# A minibinder against a DUF192 domain protein

The starting design is a 64-residue minibinder with three helices, set against a DUF192 domain-containing protein from Gemmatimonadota.

Target: MKLVTVTNRARGAQLGHRVEVADGFWTRLRGLLGRKGLDTGGGLLLTPCRGVHMMGMRFALDVLLLDGGRRVVGMYRDLAPGKRTRLHGEARHALELPAGTIERTGTREGDELTW

Starting binder: DPDIEELANEQVDYLIKENPNITLEEVIEEVEEYLELYVPDFDEEESEEFLEAVRKVFEEKKKQ

Predicted complex (target, then binder):
Amino acid sequence: MKLVTVTNRARGAQLGHRVEVADGFWTRLRGLLGRKGLDTGGGLLLTPCRGVHMMGMRFALDVLLLDGGRRVVGMYRDLAPGKRTRLHGEARHALELPAGTIERTGTREGDELTW
Amino acid sequence: DPDIEELANEQVDYLIKENPNITLEEVIEEVEEYLELYVPDFDEEESEEFLEAVRKVFEEKKKQ
């Protein structure tokens, strides 16, 4: 799977440097199922995607929903297994990161990300 | 695709665990919501393929 570095341009902070890209039908549906966690610097970028459901997950995640300009339009800290976001109609990407990443980086709604 | 049946089993198992009396109609509704989140670009053929796999898996599990 392709790897990218995701940076918060607004904060000058790196969100992850080994972020996997899920851009296919089946890779998006698979997500992180079967994994026990994310390594430091890891994550999953789902594109296109309008929300996240933690169905069958083993660990919590920080989740960001991003619009077509790669700006944060939704934030979910420490989203637990079995929980879900709402559907974000303006979202074009979802970014799944280790829990605590939003706090560590100071990421806020409206921030522009790059990858 | 070797992942389609595996994913269908995982989703159906999860849904039955959450609601042991869940009906096929309710399973399809939950899966359709999941697809709306993850595949907003909608590929009707792939979505129908997955929903068909979900139906088959659910029917097999209810026979047991």
């Amino acid at each position: 799977m392709k790897l990218v570095t995701v940076t918060n341009r607004a904060r000058g902070a790196q969100l992850g440097h080994r972020v996997e890209v899920a851009d296919g039908f089946w890779t998006r549906l698979r997500g992180l199922l079967g994994r026990k966690g994310l390594d430091t610097g890891g994550g999953l970028l789902l594109t296109p995607c309008r929300g996240v459901h933690m169905m069958g997950m083993r660990f919590a995640l920080d989740v960001l929903l991003l619009d077509g300009g790669r700006r944060v339009v939704g934030m979910y800290r420490d989203l637990a297994p079995g929980k879900r976001t709402r559907l974000h109609g303006e979202a074009r990407h979802a970014l799944e990161l280790p829990a605590g990443t939003i706090e560590r980086t100071g990421t806020r709604e409206g921030d522009e990300l790059t990858w | 695709d070797p992942d389609i049946e595996e994913l269908a089993n995982e989703q159906v198992d999860y849904l039955i665990k959450e609601n042991p009396n869940i009906t096929l109609e309710e399973v399809i509704e939950e899966v359709e919501e999941y697809l709306e989140l993850y595949v907003p670009d909608f590929d009707e053929e792939e979505s129908e393929e997955f929903l068909e796999a979900v139906r088959k898996v659910f029917e097999e599990k209810k026979k047991q």

The binder's first and third helices meet a target helix bearing Phe25, Trp26, Leu29 and Arg30. Its second helix and the following loop lie along target residues Pro48 to Met55 and reach Arg84 and Leu87. Acidic binder side chains pair with target Arg28, Arg30 and Arg84.

All structures and binding outcomes here are computed, not measured. Each mutant is made from the working design, the best so far, and compared with it.

## Glu10Tyr/Tyr38Leu

Were the binder to take on Glu10Tyr/Tyr38Leu, the predicted result would be improved binding. In the first helix, position 10 trades a salt bridge with target Arg30 for contact with Leu33. In the second, Tyr38 had hydrogen-bonded to target Arg28 and His53, whereas leucine simply rests against target Leu29 and Val52. Nonpolar contact may suit these spots better, though the two effects cannot be separated. This mutant becomes the working design.

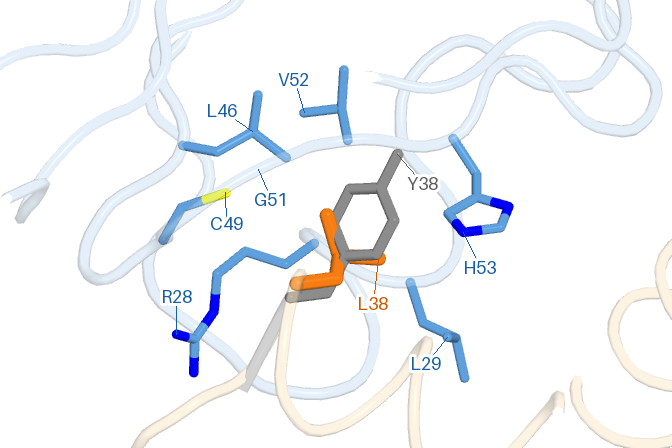
Tyr38Leu near target Arg28, Leu29, Val52 and His53, with the old side chain gray, the new one orange and target residues blue. In every panel, a dashed line is a polar contact in that particular model; the text counts only contacts that most of the models share.

## Leu35Ile/Glu46His

Set against the working design, the Leu35Ile/Glu46His mutant shows superior predicted binding. Ile35, in the second helix, only grazes target Phe25, which leucine touched fully. His46, in the third, loses glutamate's hydrogen bond to target Trp26 but stays against Phe25 and Trp26. A largely uncharged ring may be a better neighbor for these aromatics. Both mutations are kept.

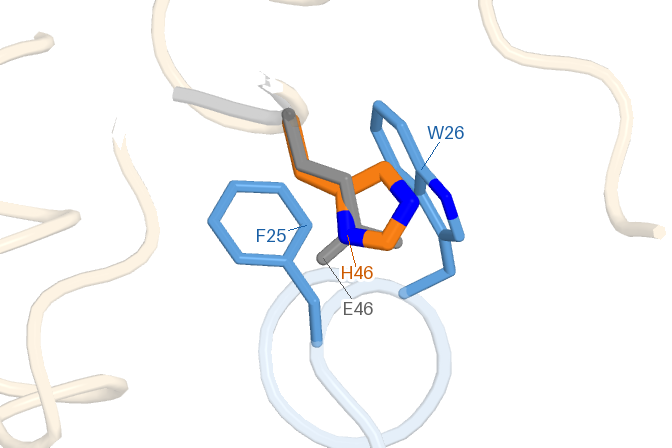
Glu46His beside target Phe25 and Trp26.

## Glu6Arg/Glu49Asp

The modelled interaction suffers with Glu6Arg/Glu49Asp. Position 6, in the first helix, loses its salt bridge to target Arg30, and the shorter Asp49, in the third, no longer holds contact with target Trp26. Either loss could matter, as could the positive charge introduced near Arg30. The pair is discarded.

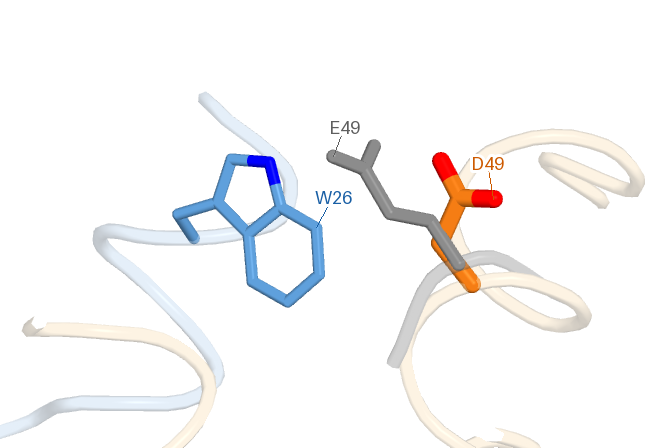
Glu49Asp and target Trp26.

## Glu6Leu/Glu36Pro/Phe50Leu

With Glu6Leu/Glu36Pro/Phe50Leu, binding is expected to fall sharply. Leu6 replaces the salt bridge with contacts to target Arg30 and Leu33, Pro36 leaves target Leu87, and Leu50 keeps target Trp26 but loses Leu29. The binder shifts, and its Leu37 loses backbone hydrogen bonds to target Arg50 and Gly51. Proline, which lacks an amide hydrogen, may distort the second helix, although it is not tested alone. None is retained.

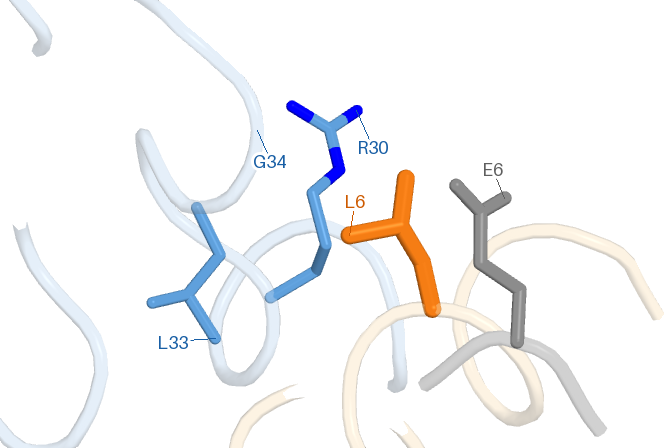
Glu6Leu near target Arg30, Leu33 and Gly34.

## Tyr34Glu/Phe50Val

The binder bearing Tyr34Glu/Phe50Val is predicted to stick far worse than the working design. In the second helix, Glu34 touches target Leu29 and His53 but gives up tyrosine's contact with Met55. Val50, in the third, still reaches target Trp26 and Leu29 and adds Phe25. Removing two large rings and placing a charge among nonpolar groups plausibly explains the loss. Both mutations are dropped.

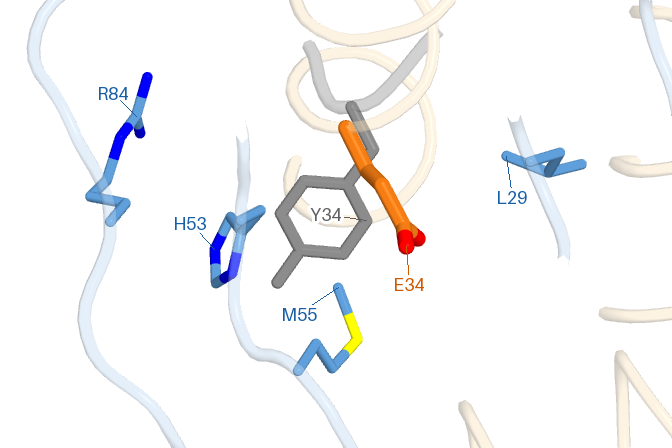
Tyr34Glu among target Leu29, His53, Met55 and Arg84.

## Ile4Ala/Gln11Leu/Glu36Leu

Ile4Ala/Gln11Leu/Glu36Leu improves predicted binding. Gln11, in the first helix, only skimmed the target, while leucine settles against target Leu33 and Met55. Ala4 and Leu36 keep their predecessors' partners, target Trp26 and Leu87, and binder Asp1 and Asp3 gain contact with Trp26. The new hydrophobic contact at position 11 is an appealing explanation, but is not isolated. All three are carried forward.

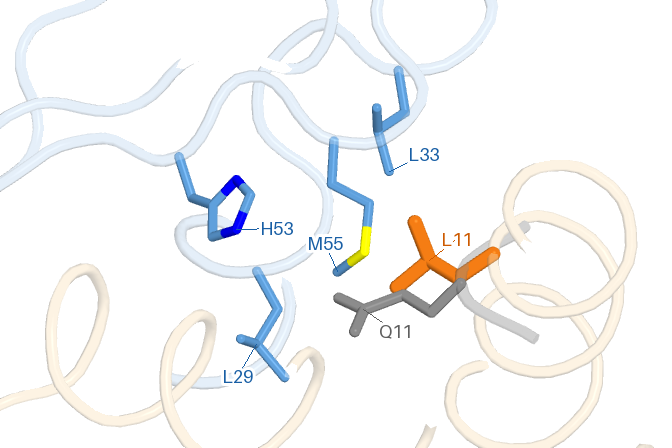
Gln11Leu near target Leu29, Leu33, His53 and Met55.

## Pro40Phe

Were the binder to adopt Pro40Phe, the result would be a predicted loss of binding. In the loop after the second helix, phenylalanine keeps proline's contacts with target Pro48, Cys49 and Arg50 and adds Arg92. The contacts do not explain the loss; proline's rigidity may help shape this loop. Pro40 stays.

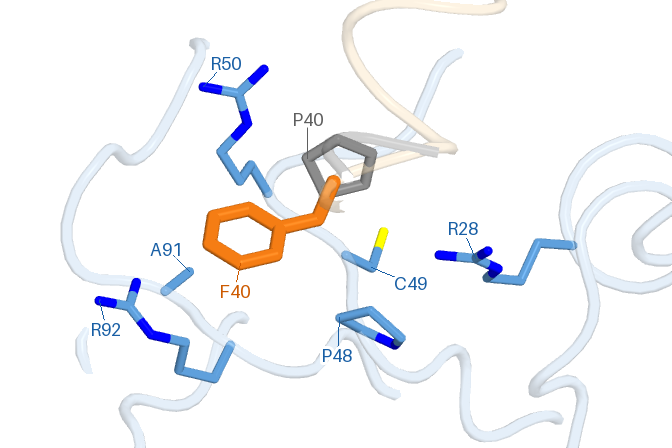
Pro40Phe beside target Pro48, Cys49, Arg50 and Arg92.

## Ala4Ser

The Ala4Ser mutant is about equal to the working design in predicted binding. Serine touches target Trp26 as alanine does, although binder Asp1 loses its hydrogen bond to that residue. The start of the first helix seems to tolerate a small polar group. Ala4 remains.

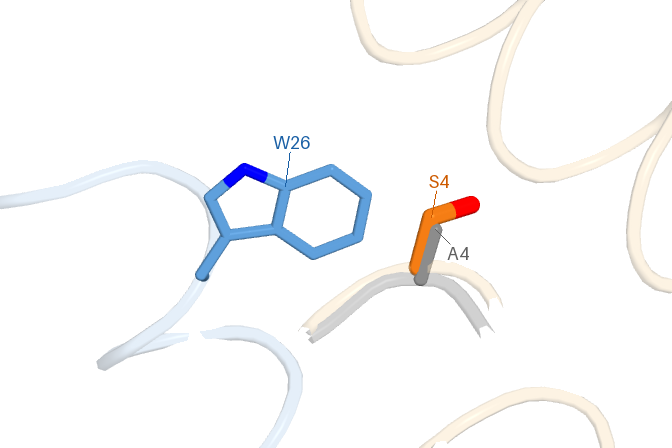
Ala4Ser against target Trp26.

## Glu6Tyr/Leu36Phe

The computed interaction is essentially unaffected by Glu6Tyr/Leu36Phe. Tyr6 makes no lasting target contact, and Phe36 takes leucine's place against target Leu87. Unless the two changes offset each other, the salt bridge from position 6 to target Arg30 is dispensable. Neither is adopted.

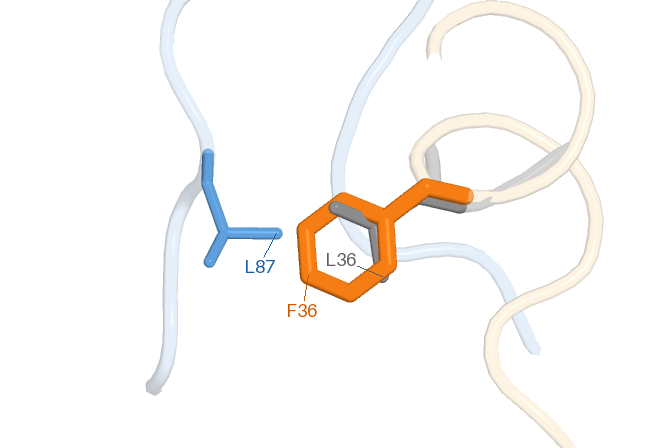
Leu36Phe against target Leu87.

## Leu7Ile

With Leu7Ile, binding is expected to increase. Leucine in the first helix touches target Trp26, Leu29 and Arg30, and isoleucine keeps the latter two. Binder Tyr14 regains contact with target Gly82, while binder Tyr10 loses hydrogen bonds to the target backbone. These changes do not readily account for the gain, which may reflect a better fit of the branched side chain. Ile7 joins the working design.

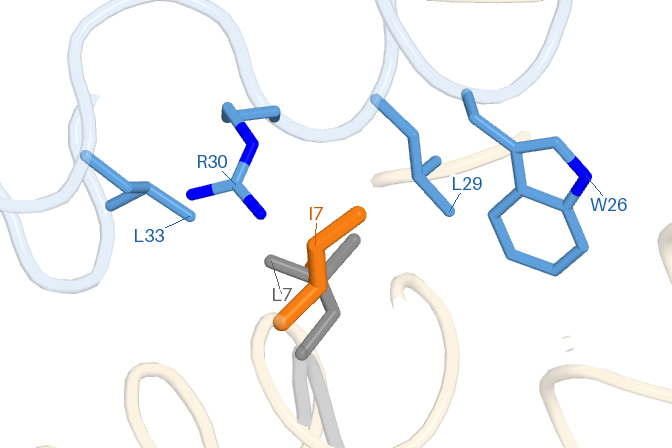
Leu7Ile among target Trp26, Leu29, Arg30 and Leu33.

## Ile35Leu

The binder bearing Ile35Leu, a reversion, is predicted to stick about as well as the working design. Leucine contacts target Phe25 and Leu29, where isoleucine only brushes Leu29. Either isomer appears to serve, which suggests that His46 supplied the earlier gain from Leu35Ile/Glu46His. Ile35 is left in place.

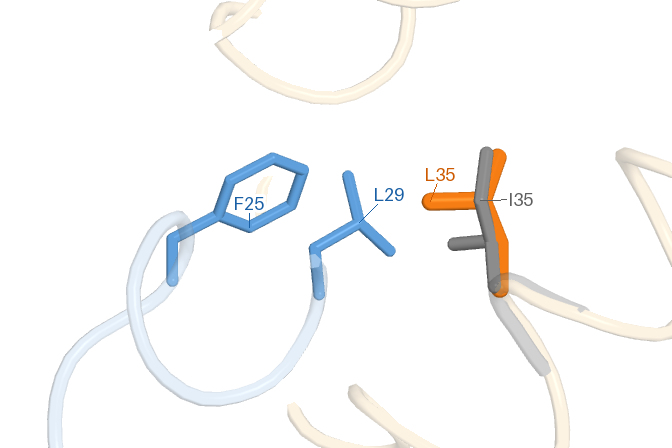
Ile35Leu beside target Phe25 and Leu29.

## Leu38Asp

Leu38Asp severely impairs predicted binding. Leucine sits against target Val52, whereas aspartate makes only glancing contacts with that residue and its surroundings. A carboxylate here probably sheds water without finding a good partner, even with target Arg28 nearby. The working design keeps Leu38.

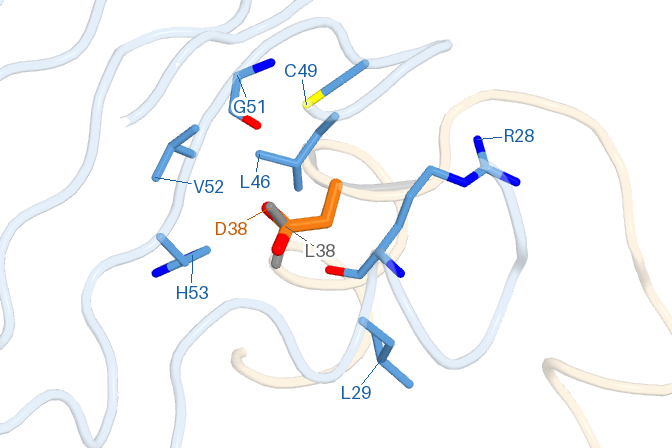
Leu38Asp among target Arg28, Leu29, Cys49, Val52 and His53.

## Glu30Lys/Leu37Glu

Were the binder to acquire Glu30Lys/Leu37Glu, a large loss of binding would be expected. Both lie in the second helix. Lys30 retains little of glutamate's contact with target Met55. Glu37 keeps the backbone hydrogen bonds and forms a salt bridge with target Arg84, but loses leucine's packing against Gly51 and His53. The new ion pair evidently cannot offset the lost packing, the charge reversal, or both. The mutant is set aside.

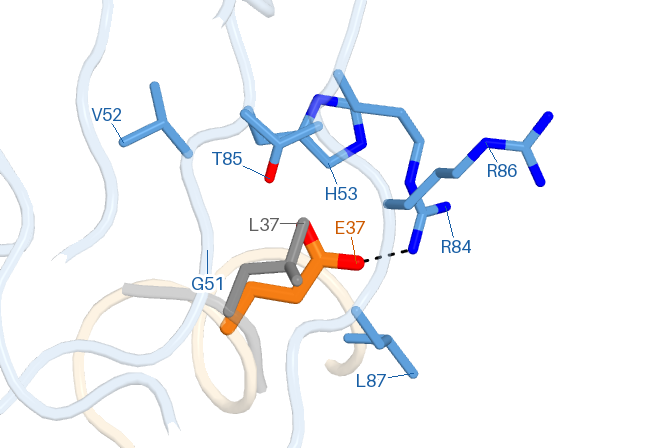
Leu37Glu near target Gly51, His53, Arg84 and Leu87.

## Asp1Asn/Val39Ala/Phe50Met

Compared with the working design, the Asp1Asn/Val39Ala/Phe50Met mutant has superior predicted binding. The terminal Asn1 touches target Trp26 without aspartate's hydrogen bond. Ala39, in the loop, keeps target Phe25 but releases Arg28, and Met50 preserves phenylalanine's contacts with target Trp26 and Leu29. Binder Ile35 now meets Phe25, so the smaller or more flexible side chains may let the surfaces settle together. All three are kept, with no single one clearly responsible.

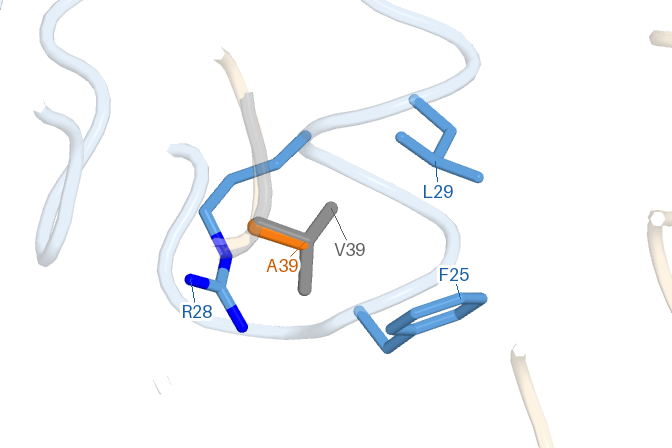
Val39Ala near target Phe25, Arg28 and Leu29.

## Tyr14Phe/Val27Ser

The modelled interaction changes little with Tyr14Phe/Val27Ser. Phe14, in the first helix, keeps tyrosine's contacts with target Met55, Gly56 and Gly82 and adds Pro81, suggesting that the hydroxyl is not needed. Position 27, in the second helix, has no persistent target contact in either form. The working design is unchanged.

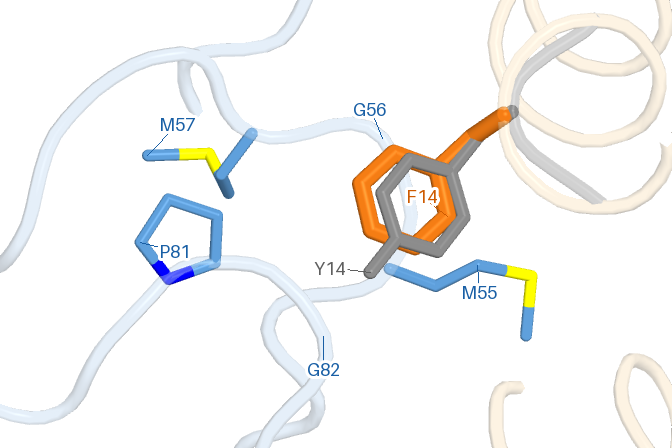
Tyr14Phe beside target Met55, Gly56, Pro81 and Gly82.

## Glu6Arg/Ile35Ala/Pro40Arg

With Glu6Arg/Ile35Ala/Pro40Arg, binding is expected to decrease greatly. Arg6 replaces a salt bridge with a like charge close to target Arg30. Arg40 similarly approaches target Arg50 and abandons Pro48 and Cys49, while Ala35 touches target Leu29 instead of Phe25. Binder Leu37 also loses its backbone hydrogen bond to Arg50. Repulsion and a loosened loop are both plausible causes. None is carried forward.

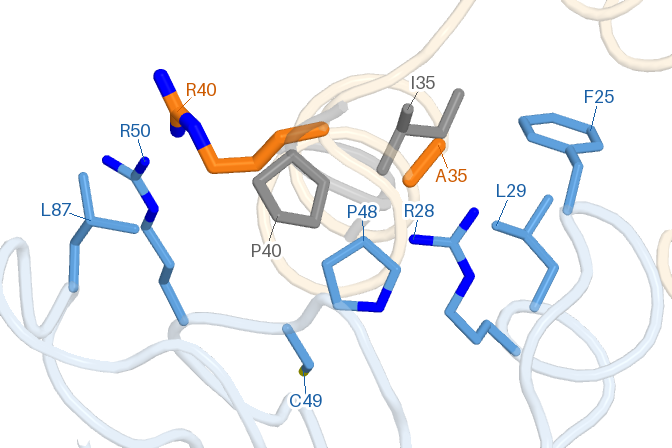
Pro40Arg and Ile35Ala near target Phe25, Leu29, Pro48, Cys49 and Arg50.

## Glu49Thr

The binder bearing Glu49Thr is predicted to hold the target about as well as the working design. Threonine maintains the contact with target Trp26, so a negative charge seems unnecessary here. Binder Asn1 and Asp43 lose contacts, while binder Phe42 gains one with target Phe25. Glu49 stays.

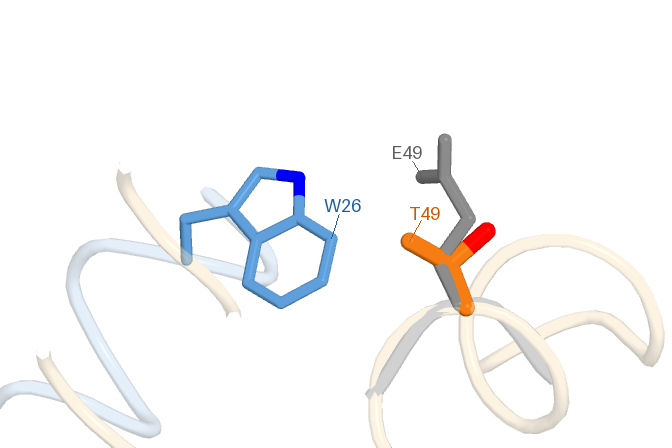
Glu49Thr against target Trp26.

## The resulting design

The best design overall is the one reached with Asp1Asn/Val39Ala/Phe50Met. It also carries Ile4Ala, Leu7Ile, Glu10Tyr, Gln11Leu, Leu35Ile, Glu36Leu, Tyr38Leu and Glu46His. Its predicted binding is far better than that of the starting design, and its interface is modelled with confidence.

Final binder: NPDAEEIANYLVDYLIKENPNITLEEVIEEVEEYILLLAPDFDEEHSEEMLEAVRKVFEEKKKQ

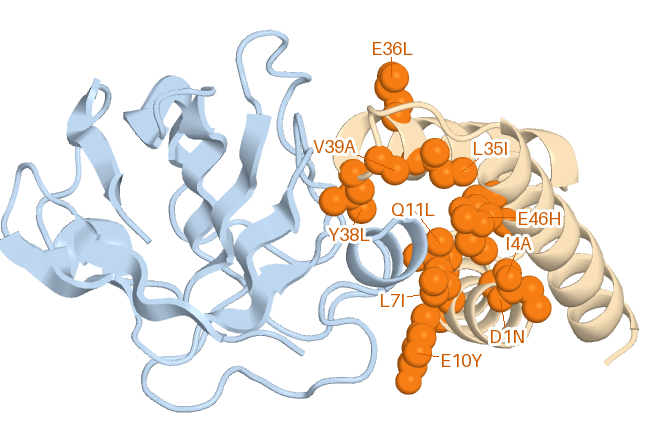
The final complex, with the target pale blue, the binder pale orange and side chains that differ from the start shown as orange spheres.

## What the target favors

The predictions favor a largely nonpolar binder face. Binder Ile7, His46 and Met50 cover the target helix around Phe25, Trp26 and Leu29, while Tyr10, Leu11 and an aromatic ring at position 14 cover target Leu33 and Met55. In the second helix, the preferred residues are Tyr34 against target His53 and Met55, Leu37 with its backbone bonded to target Arg50 and Gly51, and Leu38 against target Val52. Pro40 is favored in the following loop. Only Ile7, Leu38 and Pro40 among these are supported by single mutations.

There is latitude elsewhere in the binder: alanine or serine at position 4, leucine or isoleucine at 35, leucine or phenylalanine at 36, and glutamate or threonine at 49. Acidic residues suit the target's flanking arginines, though not every salt bridge appears necessary.

The predictions argue most directly against aspartate at binder position 38 and phenylalanine at 40. Evidence from combined mutations also counts against acids at 34 and 37, proline at 36, leucine or valine at 50, and positive charges at 6, 30 and 40, near the target's arginines.